Biochemist: The target is ribosomal protein S6 from Wallemia: MSYDAISIIACFFQGQIKMPLYNILCVAAHYPEIAPIRELLKTTTQIINNGGGLIKNVDYWGTQTLPNKMIRHQQIYDKGDYVHMSFLASPPLLKNVNNLLKLDPRVIRWQTTKEKM

The starting design is a nanobody: QVQLVESGGGLVQAGGSLRLSCAASGFAFDLHAMGWYRQAPGKQRELVAAINFLDETLYGDSVKGRFTISRGNAKNTVYLQMNSLSVEDTAVYYCARNKNGFGLTGELSEYPYWGQGTQVTVSS

Co-folded model of the target and the binder:
């Protein structure tokens, strides 16, 4: 008995249905030019895409004065560029994205939330 | 305030070329997807081309191979090179900004900001 197309399609939909929707709000260091932020976003989206995820949104919310100075990578920041990303990913892929953000010197802080549904 | 100003439209003979420009201001241009739409008299607006922040592109079927979208981030400008023009390309061409940077789509609801348009007229 060979696989039929309905069984193959169901396997793909099951895999996609099991990928949670995550939101990351990232506070990046503020630079005179936007290129470092663009490259951070490019690298992050490439990791998500290469890991079988699906990007939904990449939003730049702008530069804000931080309500409290933040310390990251032994640097003090009083401003940050806020970026929001939403994407579908497996939990292991999310771990890889978190590790990328943890190690990136352009990232001051980030927060990941999982959407219901 | 988001502003999009199209230029480069005009009258051109069939088989000719035009280059449209859209000067953008009031937002982080490098981080947003941009699109060109057109509307011929009596027709709905249709996607011509879109470009995301990674320079990936999408084209409408009727212009694929003849038109090229590009962006100059240093000048905050998106371009549309239109080659091999025909009478069916006669329309008002609109520059639009996607609500985000990654979306590569012709869905009108994804483009909340629009320019005033520039007329392109192709004569036979």
């Amino acid at each position: 008995m060979s696989y039929d197309a309905i069984s193959i399609i169901a396997c793909f939909f099951q895999g996609q249905i099991k990928m949670p929707l995550y939101n990351i709000l990232c506070v990046a260091a503020h630079y005179p030019e936007i290129a470092p932020i663009r490259e951070l976003l490019k690298t992050t989206t490439q990791i998500i895409n290469n890991g079988g995820g699906l990007i939904k949104n990449v939003d730049y919310w702008g530069t804000q004065t931080l309500p409290n100075k933040m310390i990251r990578h032994q640097q003090i920041y009083d401003k940050g560029d806020y970026v929001h990303m939403s994407f579908l990913a497996s939990p292991p892929l999310l771990k890889n994205v978190n590790n990328l953000l943890k190690l990136d010197p352009r990232v001051i802080r980030w927060q990941t939330t999982k959407e219901k549904m | 305030q988001v502003q999009l100003v199209e230029s480069g439209g005009g009258l051109v003979q069939a088989g000719g070329s035009l280059r449209l420009s859209c000067a953008a201001s009031g937002f982080a241009f490098d981080l947003h997807a941009m699109g060109w739409y057109r509307q011929a008299p009596g027709k709905q607006r249709e996607l011509v081309a879109a470009i995301n922040f990674l320079d990936e592109t999408l084209y409408g079927d009727s212009v694929k191979g003849r038109f090229t979208i590009s962006r100059g981030n240093a000048k905050n400008t998106v371009y549309l090179q239109m080659n091999s023009l025909s009478v069916e390309d006669t329309a008002v061409y609109y520059c639009a900004r996607n609500k985000n940077g990654f979306g590569l789509t012709g869905e009108l609801s994804e483009y909340p900001y629009w320019g005033q348009g520039t007329q392109v007229t192709v004569s036979s």

How does it sit on the target?

Structural biologist: Every structure and binding outcome here is computed from models of the complex, not measured. Numbering runs sequentially along each chain, with no antibody scheme.

The nanobody covers a helix and the neighbouring strand. In CDR1, Ala28 rests on target Tyr60, Asp30 on target Ile34 and Arg38, and Leu31 on all of these. In CDR2, Phe53 lies against target Leu41 and Val58, and its backbone hydrogen-bonds to Arg38. Binder Leu54 meets target Lys42, and binder Asp55 forms a salt bridge with Arg38. In CDR3, Asn100 hydrogen-bonds to target Asn57, Gly101 pairs backbone to backbone with target Val58, and Phe102 covers target Ile55 and Val58.

Biochemist: Is the Leu54Phe + Asp55Leu candidate a predicted gain, a loss or neutral for binding?

Structural biologist: A large loss, so the starting design stays. The changes enlarge the side chain on target Lys42 and remove the charge paired with target Arg38. Either could hurt, but the candidate has no reliable pose from which to read new contacts.

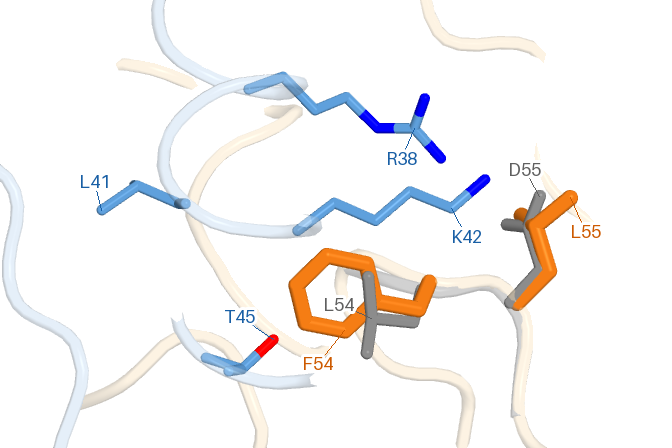
Leu54Phe + Asp55Leu laid onto the earlier pose, with old side chains gray, new ones orange, and target Arg38, Leu41, Lys42 and Thr45 blue. Throughout, dashed lines are the polar contacts of just the one model drawn; the text follows the consensus of the predictions, so the two can differ.

Biochemist: Does Phe102Tyr reduce predicted binding?

Structural biologist: No, it increases it greatly, and this becomes the best design so far. Either ring sits on target Ile55 and Val58. The added hydroxyl may suit a partly exposed position, but no new contact explains the gain.

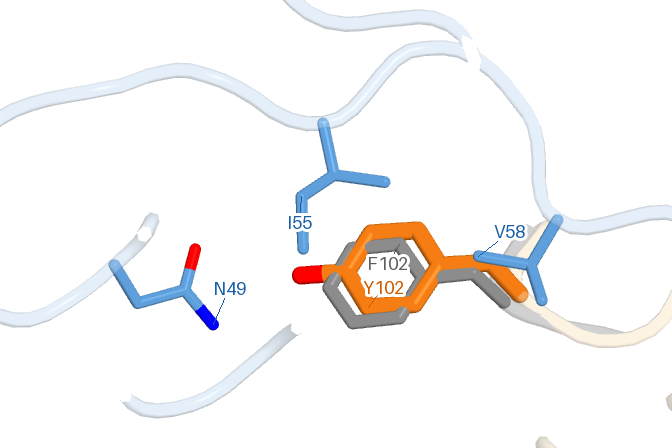
Phe102Tyr beside target Asn49, Ile55 and Val58.

Biochemist: True or false: adding Asn100Lys gives weaker modelled binding than the best design so far.

Structural biologist: True, much weaker, so Asn100 stays. Lysine still lies against target Asn57 but loses the hydrogen bond to it. A long, charged side chain seems a poor substitute for a short amide beside this strand.

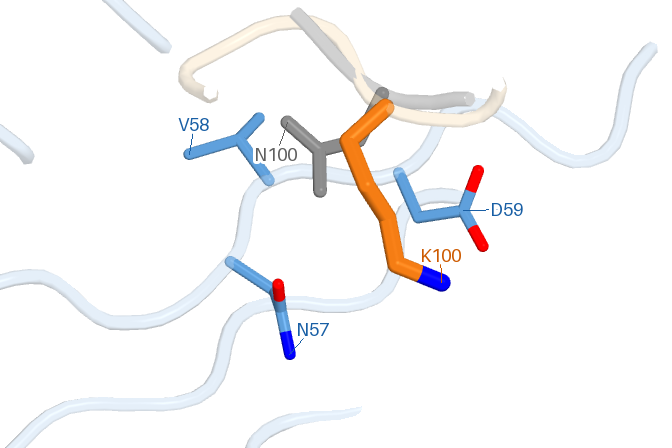
Asn100Lys beside target Asn57, Val58 and Asp59.

Biochemist: Will Asp30Glu + Asn100Thr let the binder engage more strongly?

Structural biologist: No, about as strongly in the prediction, and neither is kept. Binder Asp30 touches only target Ile34 in the current model, while the longer glutamate also reaches Arg38. Threonine gives up the bond to target Asn57 and only grazes the strand. The effects may cancel, or both may be small.

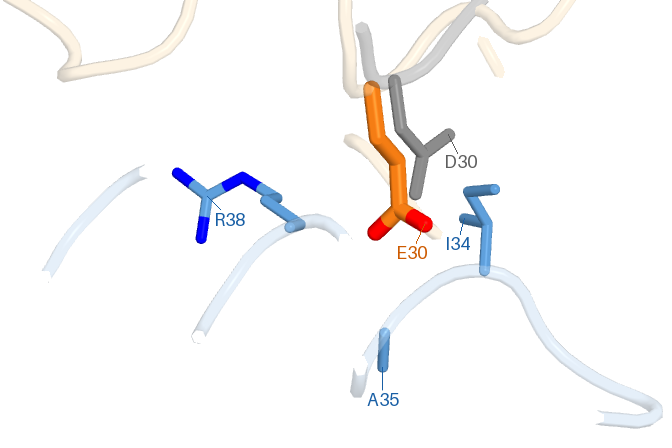
Asp30Glu beside target Ile34, Ala35 and Arg38.

Biochemist: How would you label Asn100Ser + Gly103Thr: gain, loss or neutral?

Structural biologist: A predicted gain, and both carry forward. Serine trades the bond to target Asn57 for hydrogen bonds to Asp59 and the Val58 backbone. Threonine bonds to the backbone of target Lys56, where glycine had no lasting contact. Elsewhere, binder Asp30 gains a salt bridge with target Arg38, while binder Phe53 loses its backbone bond to it. Short hydroxyl side chains plausibly fasten CDR3 along the strand, though this candidate cannot divide the credit.

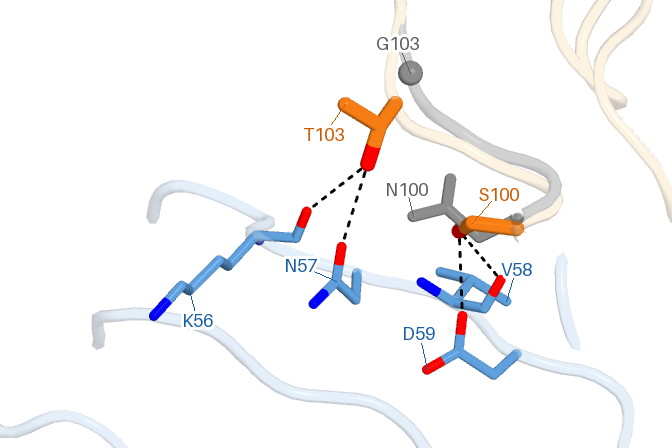
Asn100Ser + Gly103Thr along target Lys56, Asn57, Val58 and Asp59.

Biochemist: Does Leu54Tyr reduce binding?

Structural biologist: Yes, predicted binding falls sharply, and leucine stays. Tyrosine keeps the contact with target Lys42 and even adds a hydrogen bond to Asn49, so the contacts don't explain the loss. Perhaps the ring is too bulky to sit comfortably against the helix.

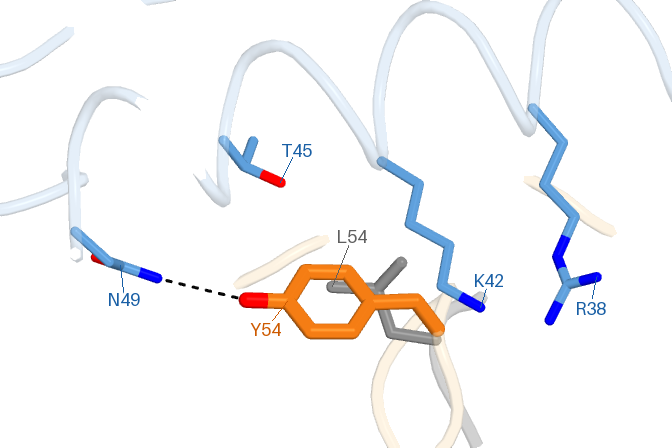
Leu54Tyr beside target Arg38, Lys42, Thr45 and Asn49.

Biochemist: True or false: the Tyr102Phe candidate binds less tightly than the best design so far.

Structural biologist: True, far less tightly by prediction, so tyrosine remains. Contact with target Ile55 and Val58 is again unchanged. The preference for the hydroxyl now holds in two versions of CDR3, although its structural cause is unclear.

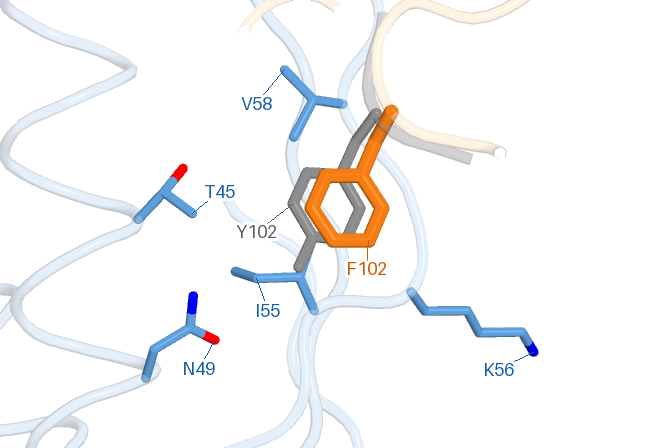
Tyr102Phe beside target Thr45, Asn49, Ile55, Lys56 and Val58.

Biochemist: Will Ser100Asn strengthen the interaction?

Structural biologist: No, it is expected to weaken it, and serine stays. Asparagine recovers the bond to target Asn57 but gives up those to Val58 and Asp59, and binder Thr103 loses its bond to target Lys56. Serine therefore contributes in its own right, possibly in part by positioning the rest of the loop.

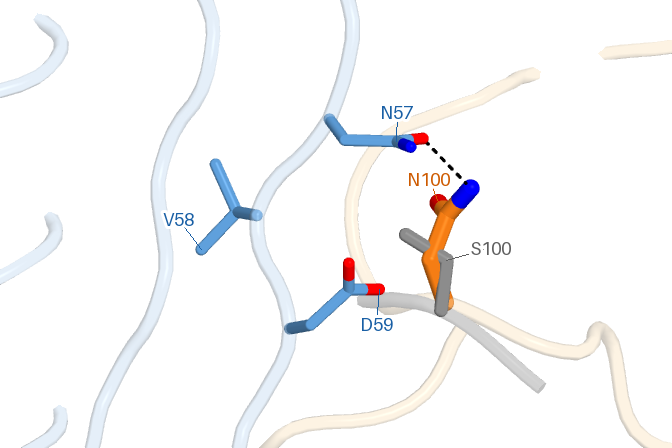
Ser100Asn beside target Asn57, Val58 and Asp59.

Biochemist: Gain, loss or neutral for Leu31Tyr?

Structural biologist: A large predicted loss, so it is dropped. Tyrosine keeps leucine's contacts with target Ile34 and Tyr60 and hydrogen-bonds to the latter, but leaves Arg38, and the pose shifts. Binder Phe53 regains its bond to Arg38, and binder Leu54 reaches target Leu41. However, binder Ala28 comes off Tyr60, binder Asp30 stops packing against Arg38, and binder Gly101 loses its backbone pairing with target Val58. The larger ring seems to lever the nanobody out of position.

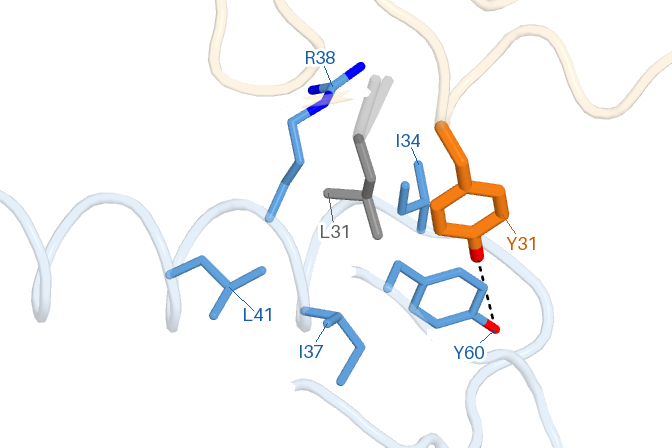
Leu31Tyr among target Ile34, Ile37, Arg38, Leu41 and Tyr60.

Biochemist: Does Leu54Tyr + Ser100Arg lower predicted binding?

Structural biologist: Yes, greatly, and neither is kept. Tyrosine touches target Gln46 as well as Lys42. Arginine replaces serine's bonds with a hydrogen bond to target Asn57 and a salt bridge to Asp59, lying against both. Leu54Tyr is already very costly alone, so we learn only that arginine fails to rescue it.

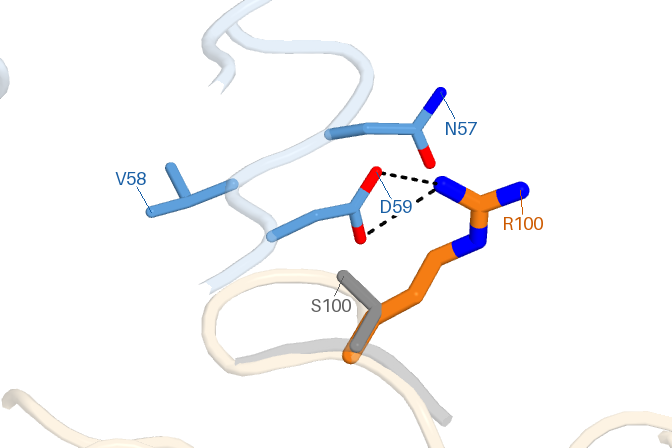
Ser100Arg beside target Asn57, Val58 and Asp59.

Biochemist: True or false: His32Phe loosens binding relative to the best design so far.

Structural biologist: False; it is predicted to bind more tightly and is carried forward. Histidine at this CDR1 position only brushes target Tyr60, whereas phenylalanine settles against it. A nonpolar aromatic ring is probably the better partner for that tyrosine.

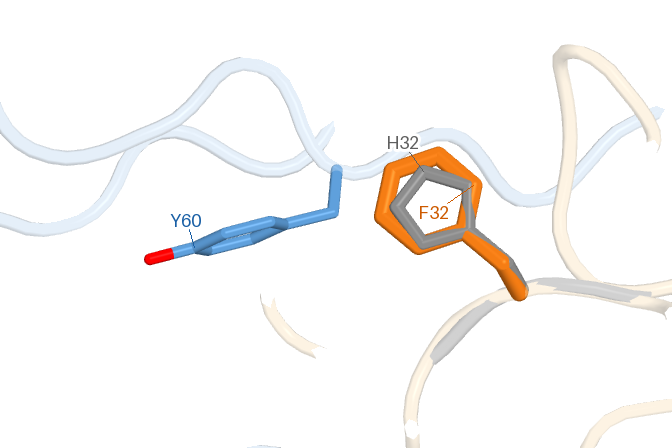
His32Phe beside target Tyr60.

Biochemist: Will Thr103Arg + Gly106Arg give a stronger hold?

Structural biologist: No, the computed hold is about the same, so neither is adopted. Binder Arg103 lies against target Lys56 instead of bonding to its backbone, and position 106 makes no consistent contact either way. This suggests that the threonine's hydrogen bond is replaceable.

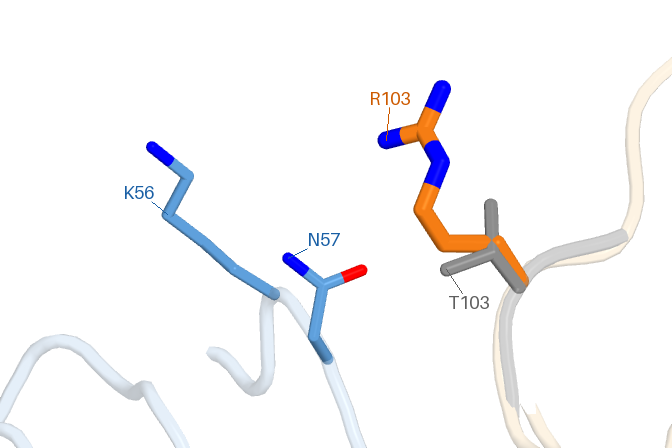
Thr103Arg beside target Lys56 and Asn57.

Biochemist: Is Ser100Tyr a gain, a loss or neutral?

Structural biologist: A large loss in the prediction, so serine stays. In the model containing Phe32, serine only skims target Asn57, Val58 and Asp59, so its earlier hydrogen bonds are not a constant feature. Tyrosine presses against Asn57 and Asp59, but that extra contact may amount to crowding where the loop approaches the strand.

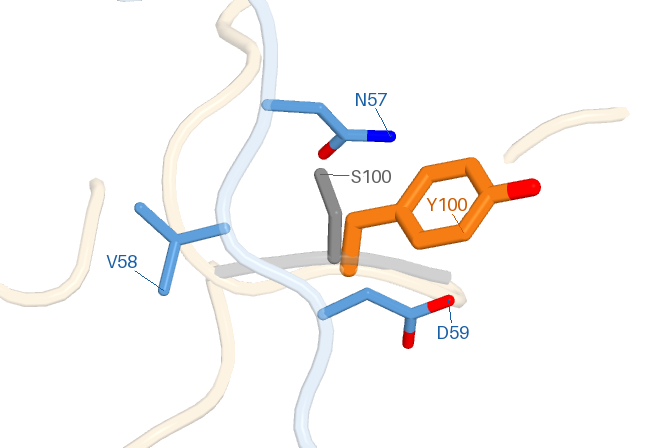
Ser100Tyr beside target Asn57, Val58 and Asp59.

Biochemist: Does Asp30His + Lys99Phe reduce binding?

Structural biologist: Yes, modelled binding drops, and both are set aside. Histidine loses aspartate's contact with target Ile34 and its salt bridge to Arg38, which it hardly reaches. Phenylalanine loses lysine's faint contact with target Asp59. Hydrogen bonds return from binder Phe53 to target Arg38 and from binder Ser100 to target Val58 and Asp59, without making up the difference. The missing salt bridge is a plausible cause, but it isn't isolated.

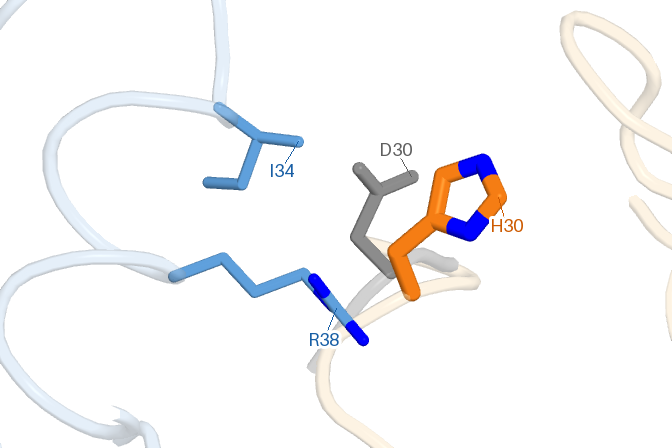
Asp30His beside target Ile34 and Arg38.

Biochemist: True or false: the Phe32Ile candidate binds less tightly than the best design so far.

Structural biologist: True, by a wide predicted margin, so phenylalanine stays. Isoleucine loses the contact with target Tyr60 and finds no stable replacement. Being hydrophobic is apparently not enough here; the reach and flat face of a ring seem to matter.

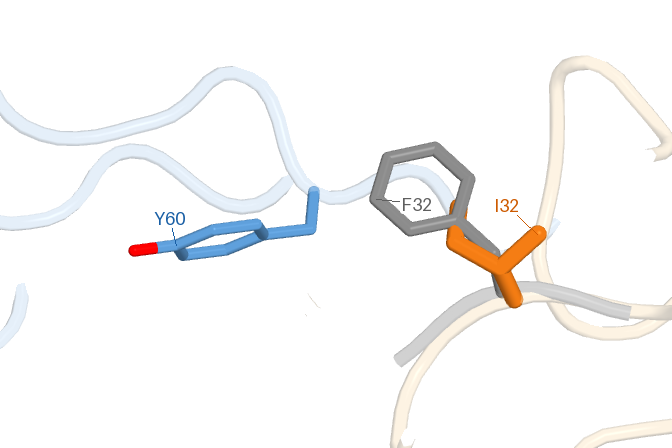
Phe32Ile beside target Tyr60.

Biochemist: Will Ser100Ile let the binder engage more strongly?

Structural biologist: No, much less strongly in the model, and it is discarded. Like serine, isoleucine makes only glancing contact with target Asn57, Val58 and Asp59, but binder Phe32 now comes off target Tyr60. A branched, nonpolar group may fit this polar spot poorly and disturb the neighbouring loop.

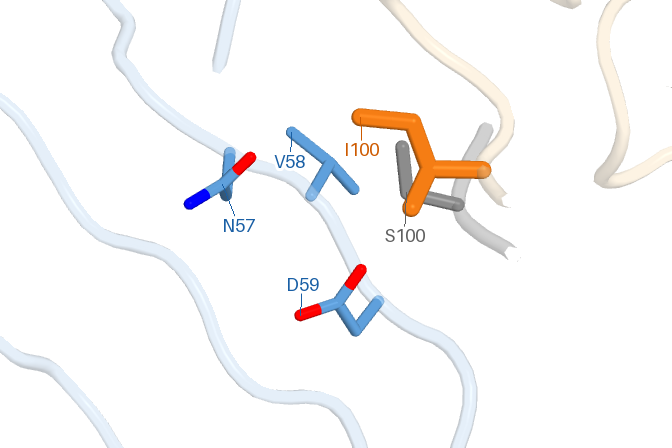
Ser100Ile beside target Asn57, Val58 and Asp59.

Biochemist: Which label fits Phe53Gly + Leu54Glu: gain, loss or neutral?

Structural biologist: A large predicted loss, and neither is kept. Glycine removes the ring that covers target Leu41 and Val58, while glutamate puts a charge where leucine meets target Lys42. No dependable pose emerges, so the new contacts are unknown. Stripping hydrophobic surface from CDR2 is a likely cause.

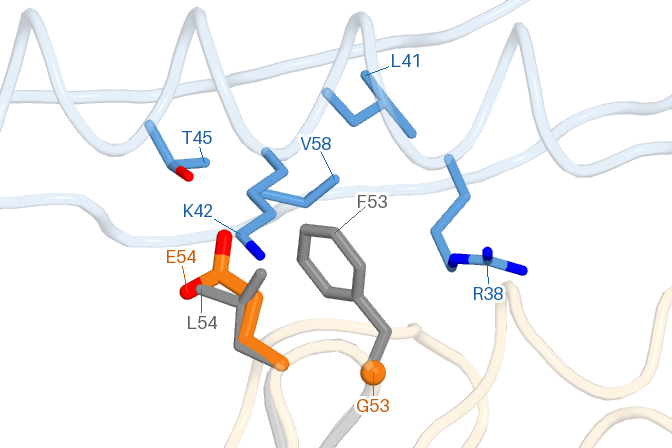
Phe53Gly + Leu54Glu laid onto the earlier pose, beside target Arg38, Leu41, Lys42, Thr45 and Val58.

Biochemist: Does Phe32Glu + Ser100Gly weaken binding?

Structural biologist: Yes, the prediction is weaker, so both are left out. Glutamate scarcely reaches target Tyr60, where phenylalanine rested, and glycine only grazes target Val58 and Asp59. Binder Ala28 loses target Ile34, though binder Phe53 regains its backbone bond to target Arg38. Losing the ring could explain this, but a more flexible CDR3 might contribute too.

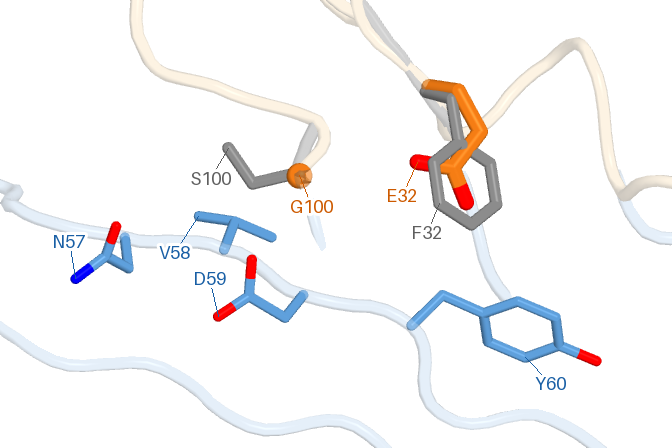
Phe32Glu + Ser100Gly beside target Asn57, Val58, Asp59 and Tyr60.

Biochemist: Which design ranks highest overall?

Structural biologist: The one carrying His32Phe + Asn100Ser + Phe102Tyr + Gly103Thr. Its interface is modelled with confidence, and its predicted binding is far better than that of the start.

Its sequence is: QVQLVESGGGLVQAGGSLRLSCAASGFAFDLFAMGWYRQAPGKQRELVAAINFLDETLYGDSVKGRFTISRGNAKNTVYLQMNSLSVEDTAVYYCARNKSGYTLTGELSEYPYWGQGTQVTVSS

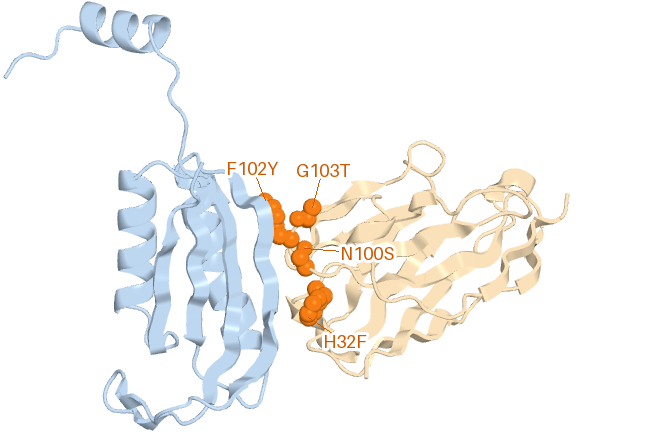
The whole final complex, with the target pale blue, the binder pale orange and the side chains that differ from the start as orange spheres.

Biochemist: So what does this target want from a binder?

Structural biologist: The predictions favor aromatic rings on its hydrophobic patches: binder Tyr102, with its hydroxyl, on target Ile55 and Val58; binder Phe32 on target Tyr60; and probably binder Phe53 on target Leu41 and Val58. Against the helix, they favor leucine at binder positions 31 and 54 and, less certainly, an acid at 30 near target Arg38. Along the strand, the favored designs keep binder Gly101 paired with the backbone of target Val58 and have a small, polar serine at 100, while position 103 appears more tolerant.

The predictions argue against tyrosine at binder positions 31 or 54, bulky side chains at 100, giving up the ring at 32, and stripping CDR2 of its hydrophobic residues. An added hydrogen bond does not by itself improve predicted binding, so the fit of the whole side chain seems to count for more.